Interviewer: What surface does this nanobody cover?

Designer: A largely helical face of a bacterial TetR family transcriptional regulator, mixing hydrophobic and charged side chains. All structures and binding outcomes here are computed, not measured.

Interviewer: The target sequence is: MTNTKDLRYVRTEEAIRKAFMDLVGETPIASITASAVCRRAGISRNAFYLHHASVSDLYAAMVGELVNDVRTESLSSAERRASTGADDAFYESIVMSLARHENLLRALLPSDDGSLAKCLADGIEAAFIEAALHFGERGGSFEHQLHCAYAAWALVGFASRWIADTDRPLPEGLETFQELHESAVNASVRFLM

The starting nanobody, numbered sequentially along its chain, is: EVQLQASGGGLVQAGGSLRLSCAASGRISYSYLMAWFRQAPGKEREFVTAIHWVTGRASYTDSVKGRFTISRDNAKNTVYLEMNSLKPEDTAVYYCATVMEVYNKKTKKFEPYLYWGQGTQVTVSS

Computed backbone of the complex, before any changes:
């Protein structure tokens, strides 16, 4: 079954998300109203509420999707490593999960006061800890948690810097990320496993 | 690549109930939304209900509110549509669909796609 882009329900959801991300670039998130999103998206209030209960719920859903993608990729990558012994794609998978949400990150990170970055890093760290506990031999130690925290903050720092300094798509940075972290981060990943 | 398989349709009398299933294979975890659409003979395909994979929030078109319930089982990659108090007007082919972000190697960007399952026939007799 091939994809089509022309169903009203799907177009409305995409329009809502685009309108929200545009408004974030113009207005503090706390000030964004459903009315403003609807005006920007060219939709009725009823259409908005068919999709989301509030702007706050829209925001929470979009961030939750990002954190869930990282969690799922961490577990899947750890499972592949456990079954095959190969770990060379682990960080590629995680970077690609961030890249799936690149539009959101580009909308939110430039104006972030640090609270979003911390939310992302905490979520990523928790996901790495969960994955390591399920599939790793070193789960639960203080040293294990430090490795997870290091890896999580390295990813957030990389993505934040990339977004701040270039309009190039985030996946174009993967080779640079791997080179920067190959020796130090690979040792951390192997320690976690 | 995701594949969706809808099942559970059939013939039922007005006032009756049916439960549809939509099983996903592949990387459904990249999806944030699963939806049901329906198409009656000679009409356009229309939205029925949707559920958000992460939050579990459901939305319903007005004509089915209170009668239909969508739910998910993330462990089975399956979405269910419980249809109660069925009316002849609910007769249609029911399709499940999802929106997925797919990586384009040439642009190095993710692009949204709508994926459709095979339809399942629901017939409500008077």
């Amino acid at each position: 079954m091939t994809n089509t882009k022309d169903l009203r329900y799907v177009r409305t959801e995409e329009a809502i998300r685009k309108a929200f991300m545009d408004l974030v670039g113009e207005t503090p998130i706390a000030s964004i109203t459903a009315s403003a999103v609807c005006r920007r998206a060219g939709i009725s209030r009823n259409a908005f509420y068919l999709h989301h209960a509030s702007v706050s719920d829209l925001y929470a859903a979009m961030v939750g999707e990002l954190v869930n993608d990282v969690r799922t990729e961490s577990l899947s990558s750890a499972e592949r490593r456990a079954s095959t012994g190969a770990d060379d794609a682990f960080y590629e998978s995680i970077v690609m999960s961030l890249a799936r949400h690149e539009n959101l990150l580009r909308a939110l990170l430039p104006s972030d006061d640090g609270s979003l970055a911390k939310c992302l890093a905490d979520g990523i760290e928790a996901a790495f800890i969960e994955a390591a506990l399920h599939f790793g031999e070193r789960g639960g130690s203080f040293e294990h948690q430090l490795h997870c925290a290091y890896a999580a903050w390295a990813l957030v720092g990389f993505a934040s810097r990339w977004i701040a300094d270039t309009d190039r798509p985030l996946p174009e940075g993967l080779e640079t990320f791997q080179e920067l972290h190959e020796s130090a981060v690979n040792a951390s990943v192997r320690f976690l496993m | 690549e995701v594949q969706l398989q809808a099942s559970g349709g059939g013939l039922v009398q007005a006032g009756g109930s049916l439960r549809l299933s939509c099983a996903a294979s592949g990387r459904i975890s990249y999806s944030y939304l699963m939806a049901w659409f329906r198409q009656a003979p000679g009409k356009e395909r229309e939205f029925v209900t949707a559920i958000h994979w992460v939050t579990g929030r459901a939305s319903y078109t007005d004509s089915v509110k209170g009668r239909f319930t969508i739910s998910r089982d993330n462990a089975k990659n399956t979405v269910y549509l419980e249809m109660n108090s069925l009316k002849p007007e609910d007769t249609a082919v029911y399709y499940c669909a999802t929106v997925m972000e797919v990586y384009n190697k040439k642009t190095k960007k993710f692009e949204p796609y709508l994926y459709w399952g095979q339809g399942t026939q629901v017939t409500v007799s008077s």

Consider threonine in place of Ile28, in CDR1. Does it raise, lower or preserve binding?

Designer: It lowers predicted binding. Neither residue steadily touches the target. Binder Ser59 stops packing against target Leu50, but the contacts don't explain why.

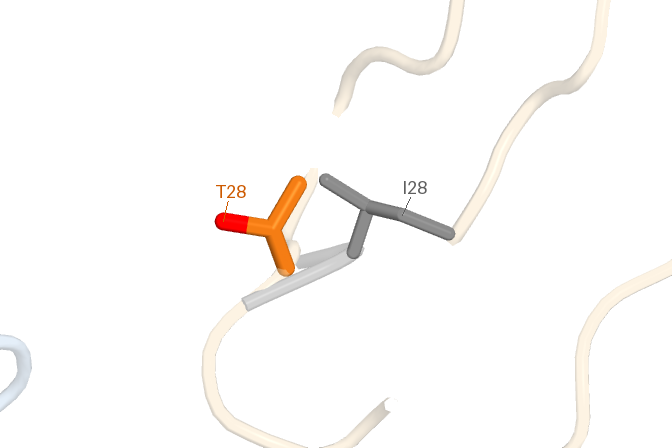
Threonine (orange) in place of Ile28 (gray), with no target residue (blue in close-ups) near enough to draw. Only one of the repeated predictions is pictured each time, with dashes for its possible hydrogen bonds; some don't hold up in repeat predictions, and the text doesn't count them.

Interviewer: Is the binder worse with tyrosine in place of Leu33 and glutamine in place of His52?

Designer: No, it is predicted to bind better and becomes the incumbent, the design we build on. In CDR1, Tyr33 keeps leucine's contact with target Tyr9 and also reaches Glu13. In CDR2, Gln52 trades target Ala61 and Glu65 for hydrogen bonds to the target's His51 backbone and His52. Either substitution could be responsible.

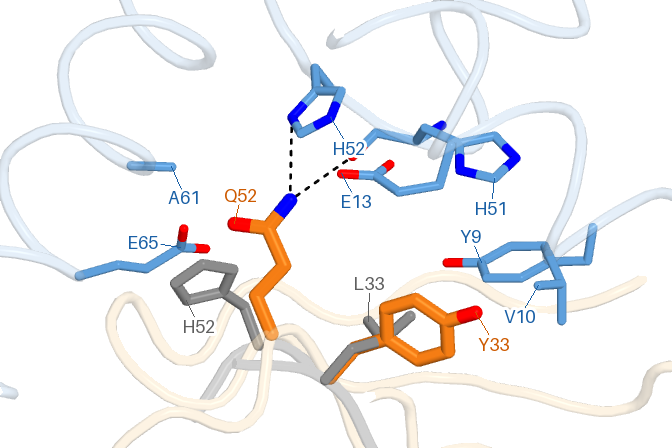
Tyrosine in place of Leu33 and glutamine in place of His52, with target Tyr9, Glu13, His51, His52 and Glu65.

Interviewer: Can I order phenylalanine in place of Ser59 and tryptophan in place of Glu101 without losing binding?

Designer: No, predicted binding drops sharply, and no reliable pose emerges. In the incumbent, CDR2's Ser59 hydrogen-bonds to the backbone of target Leu50, while CDR3's Glu101 lies against target Arg100. Large rings may not fit at one or both sites.

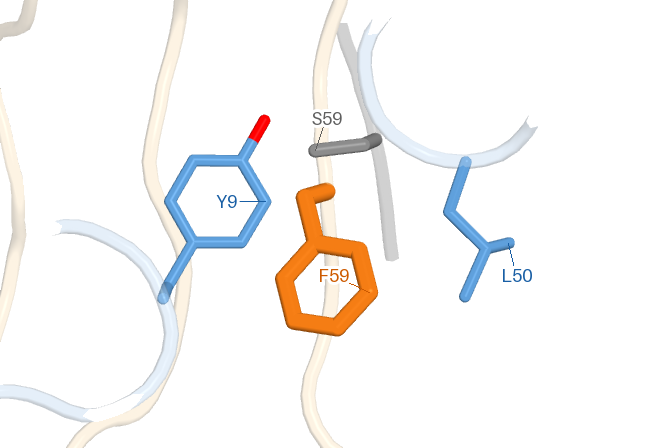
Phenylalanine in place of Ser59, with target Tyr9 and Leu50.

Interviewer: Is tryptophan in place of Ser59, alone, likely to be harmful?

Designer: Yes, very harmful in the prediction, with no convincing complex. The space beside target Leu50 probably suits a small hydroxyl and cannot hold an indole ring.

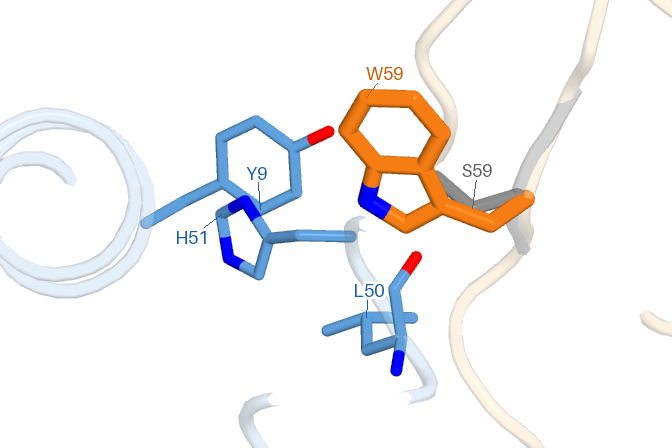
Tryptophan in place of Ser59, overlaid on the earlier pose, with target Tyr9, Leu50 and His51.

Interviewer: What does lysine in place of Val99, in CDR3, do to binding?

Designer: It greatly lowers predicted binding and leaves the pose uncertain. Valine only grazes target Val10, but a long, charged replacement may be hard to bury there.

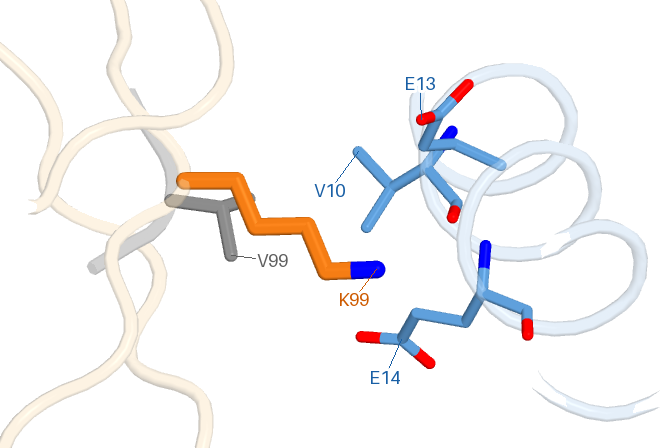
Lysine in place of Val99, overlaid on the earlier pose, with target Val10, Glu13 and Glu14.

Interviewer: Is a variant with phenylalanine in place of Val54 and glycine in place of Glu101 worse than the incumbent?

Designer: Yes, it is predicted to bind worse. CDR2's Val54 nestles against target Gly64, Glu65 and Asn68, whereas phenylalanine keeps only Gly64. Gly101 exchanges packing on target Arg100 for a backbone hydrogen bond, and binder Arg57 loses two backbone partners. Neither substitution is isolated.

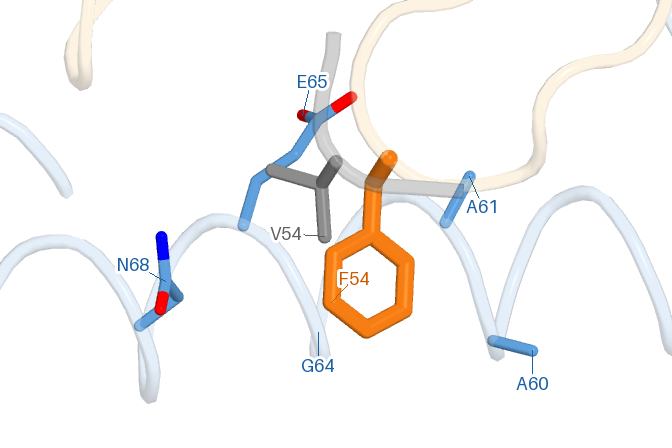
Phenylalanine in place of Val54, with target Gly64, Glu65 and Asn68.

Interviewer: Can I safely order leucine in place of Tyr33 with proline in place of Thr55?

Designer: No, binding is expected to fall steeply, with no dependable pose. This removes the ring against target Tyr9 and Glu13 and the threonine against target Ala61. Proline might also distort CDR2.

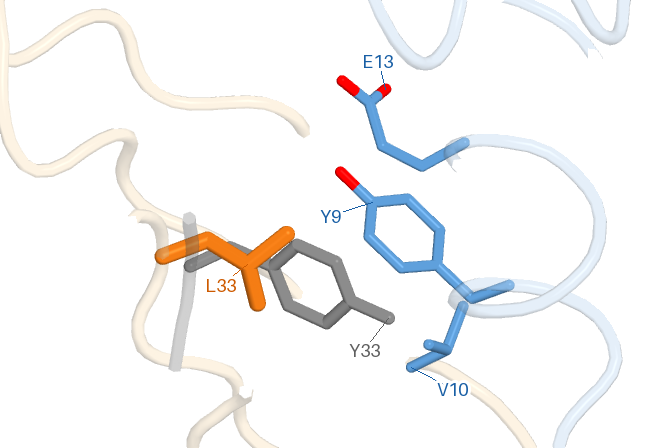
Leucine in place of Tyr33, with target Tyr9, Val10 and Glu13.

Interviewer: Is glutamine in place of Glu101 likely to hurt?

Designer: No, it is predicted to be neutral, so the incumbent stays. Glutamine also rests against target Arg100, suggesting that the negative charge is dispensable.

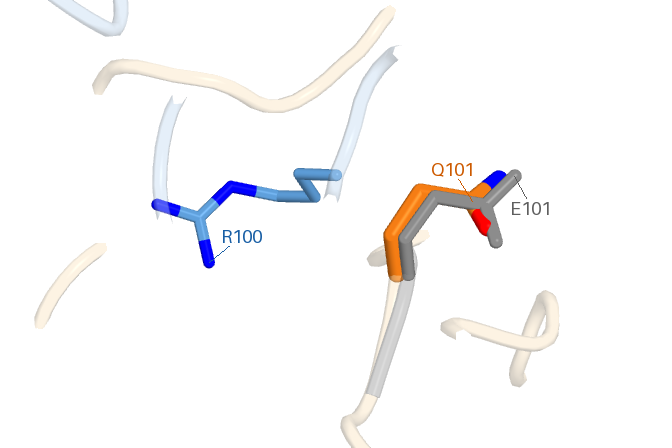
Glutamine in place of Glu101, with target Arg100.

Interviewer: Consider lysine in place of Ser29 and glycine in place of Arg57. Which way does binding go?

Designer: Predicted binding is preserved, and neither is kept. In CDR1, Lys29 loses a backbone hydrogen bond to target Asn68 but forms a salt bridge with target Glu73, as binder Arg27 loses its own. In CDR2, Gly57 gives up hydrogen bonds to the target backbone at Tyr49, Leu50 and His51. Gains and losses may cancel.

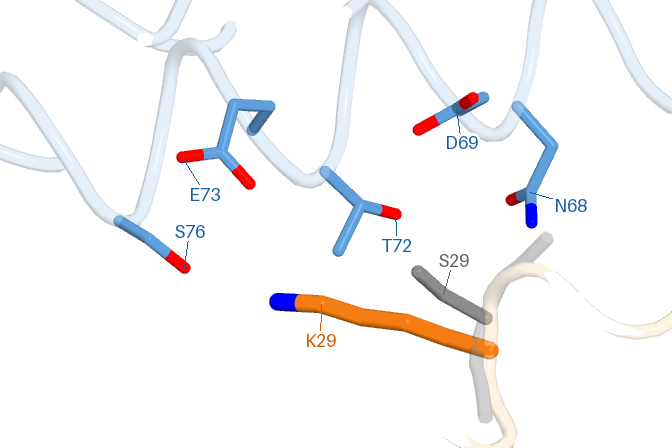
Lysine in place of Ser29, with target Asn68, Thr72 and Glu73.

Interviewer: Is binding worse with arginine in place of Tyr33 and histidine in place of Arg57?

Designer: Yes, far worse as modelled. Arg33 pairs with target Glu13 but sits near target Arg17, which may repel it. His57 touches target His52 and Ala53 without arginine's hydrogen bonds to the backbone. Both changes could contribute.

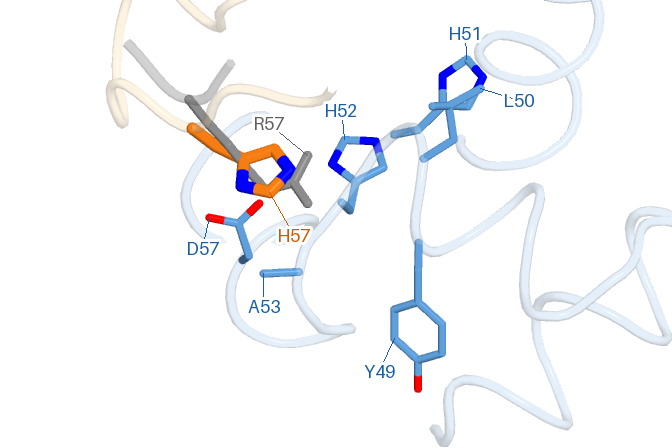
Histidine in place of Arg57, with target Tyr49, Leu50, His51, His52 and Ala53.

Interviewer: Can I order threonine in place of Ile28 on this incumbent without losing binding?

Designer: Yes, predicted binding improves, and this becomes the incumbent. Thr28 still makes no steady contact, but the binder's framework gains some: Phe37 and Arg45 with target Thr4, and Glu44 with target Lys5. Contacts with target Asn68 are lost. Since the same substitution hurts the starting design, its effect seems indirect and dependent on context.

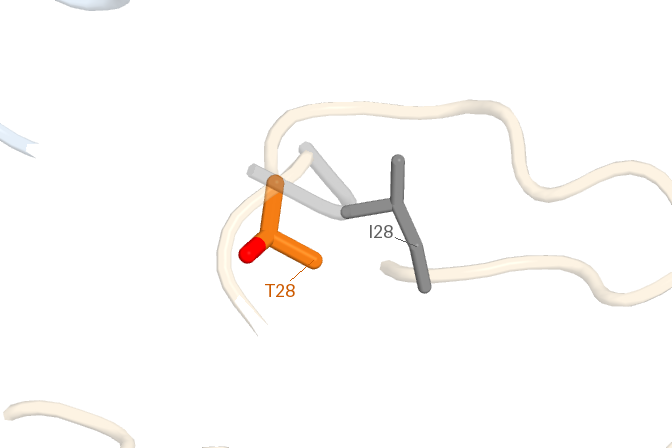
Threonine in place of Ile28, with no target residue near enough to draw.

Interviewer: Is glutamate in place of Lys108, in CDR3, likely to be harmful?

Designer: No, the prediction is neutral, and lysine stays. Glutamate loses contact with target Pro169 and Glu172, so that patch apparently contributes little.

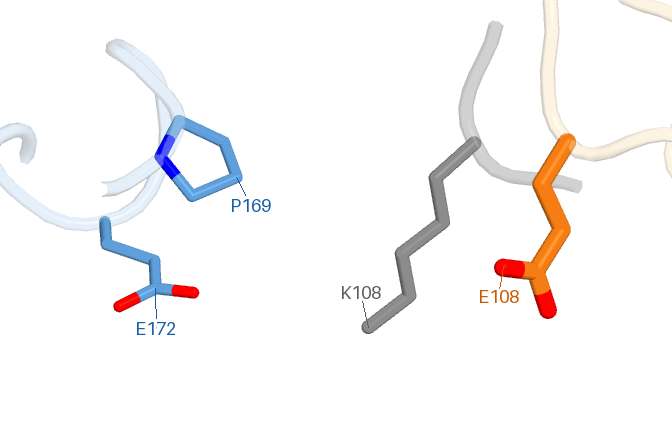
Glutamate in place of Lys108, with target Pro169 and Glu172.

Interviewer: Does glycine in place of Lys108 raise, lower or preserve binding?

Designer: It preserves predicted binding and is not adopted. The same contacts go, as do the framework's with target Thr4 and Lys5, so those also look dispensable.

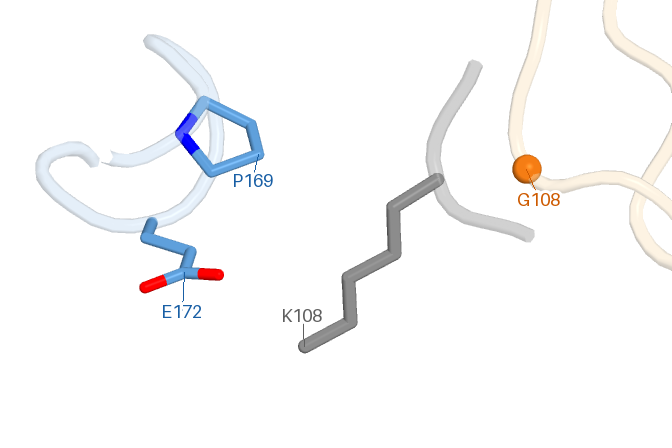
Glycine in place of Lys108, with target Pro169 and Glu172.

Interviewer: Is the binder worse with asparagine in place of Tyr32 and aspartate in place of Ala50?

Designer: Yes, it is predicted to be much worse, with no trustworthy pose. CDR1 loses a ring lying on target Arg17 and Glu65, while CDR2 gains a charge where alanine meets target Tyr9. Either lost packing or a buried charge could explain it.

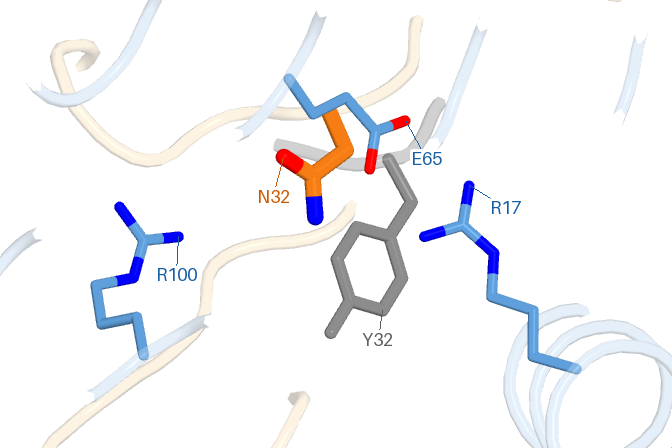
Asparagine in place of Tyr32, with target Arg17, Glu65 and Arg100.

Interviewer: Can I order valine in place of Tyr33 without worry?

Designer: No, predicted binding drops. Valine still touches target Tyr9 but misses Glu13, suggesting that tyrosine's reach across both matters.

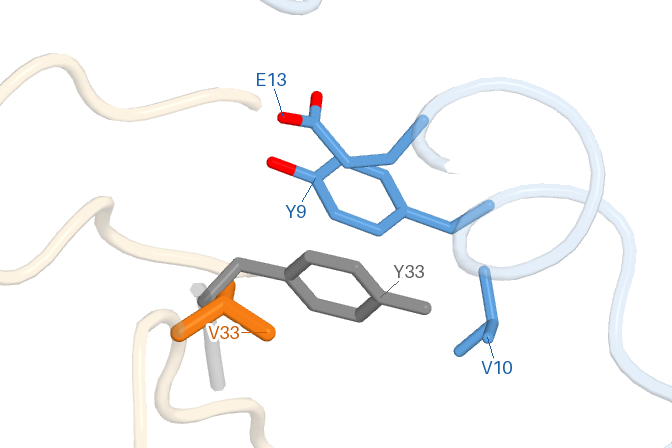
Valine in place of Tyr33, with target Tyr9, Val10 and Glu13.

Interviewer: Are arginine in place of Lys108 and threonine in place of Pro112 likely to do harm?

Designer: Yes, the pair is predicted to be harmful. Arg108 only brushes target Glu172, and binder position 112 hardly meets target Glu14 either way. Binder Phe37 loses target Thr4 and Leu7. Proline may help shape CDR3, but this variant doesn't isolate it.

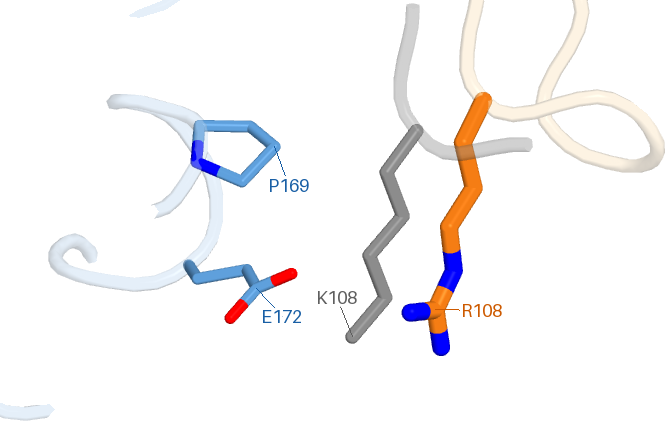
Arginine in place of Lys108, with target Pro169 and Glu172.

Interviewer: Consider glycine in place of Tyr30. What happens to binding?

Designer: Predicted binding rises, and the substitution is kept. Tyrosine lies against target Asp69 and Arg100, whereas glycine hydrogen-bonds to Asp69 through its backbone. Binder Ser29 gains a hydrogen bond to target Glu73, and binder Tyr32 reaches target His101. Removing the ring probably lets CDR1 settle closer.

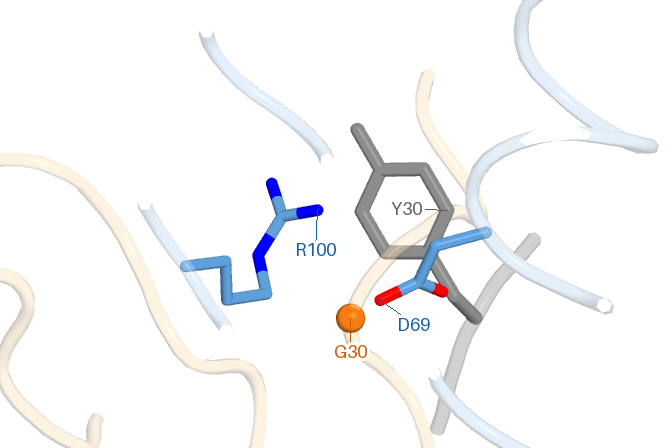
Glycine in place of Tyr30, with target Asp69 and Arg100.

Interviewer: Which design is best overall?

Designer: That one, carrying Thr28, Gly30, Tyr33 and Gln52. It is predicted to bind far better than the start, with a confidently modelled interface.

Its sequence is: EVQLQASGGGLVQAGGSLRLSCAASGRTSGSYYMAWFRQAPGKEREFVTAIQWVTGRASYTDSVKGRFTISRDNAKNTVYLEMNSLKPEDTAVYYCATVMEVYNKKTKKFEPYLYWGQGTQVTVSS

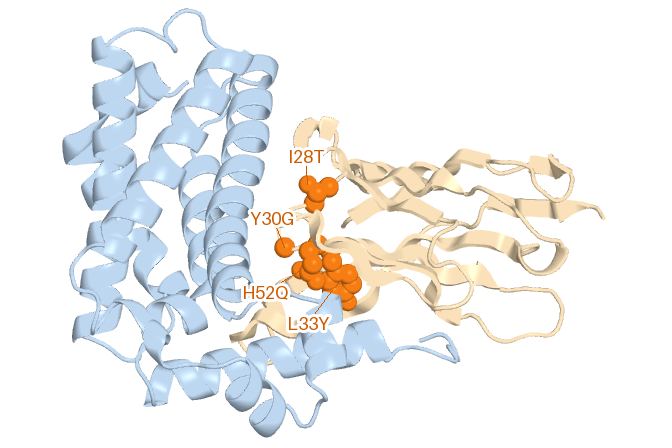
The final complex, with the target pale blue, the binder pale orange and substituted side chains as orange spheres.

Interviewer: What does this target want from a binder?

Designer: The predictions favor surrounding target Tyr9 with the binder's aromatic Tyr33 and Phe47, small Ala50 and Ser59, and polar Gln52, which finally hydrogen-bonds to target Tyr9 and Glu13. In CDR1, they favor glycine at 30, with Ser29 and Tyr32 offering hydrogen bonds to target Glu73 and Asp69. Compact Val54 rests on the target helix at Gly64, while binder Tyr103 and Phe110 cover target Met96.

Binder position 101 tolerates glutamine, and 108 tolerates glutamate or glycine. The predictions disfavor bulk at 59, lysine at 99 and a short side chain at 33. Paired substitutions also raise less certain warnings against charge at 33 or 50, proline at 55 and losing the ring at 32.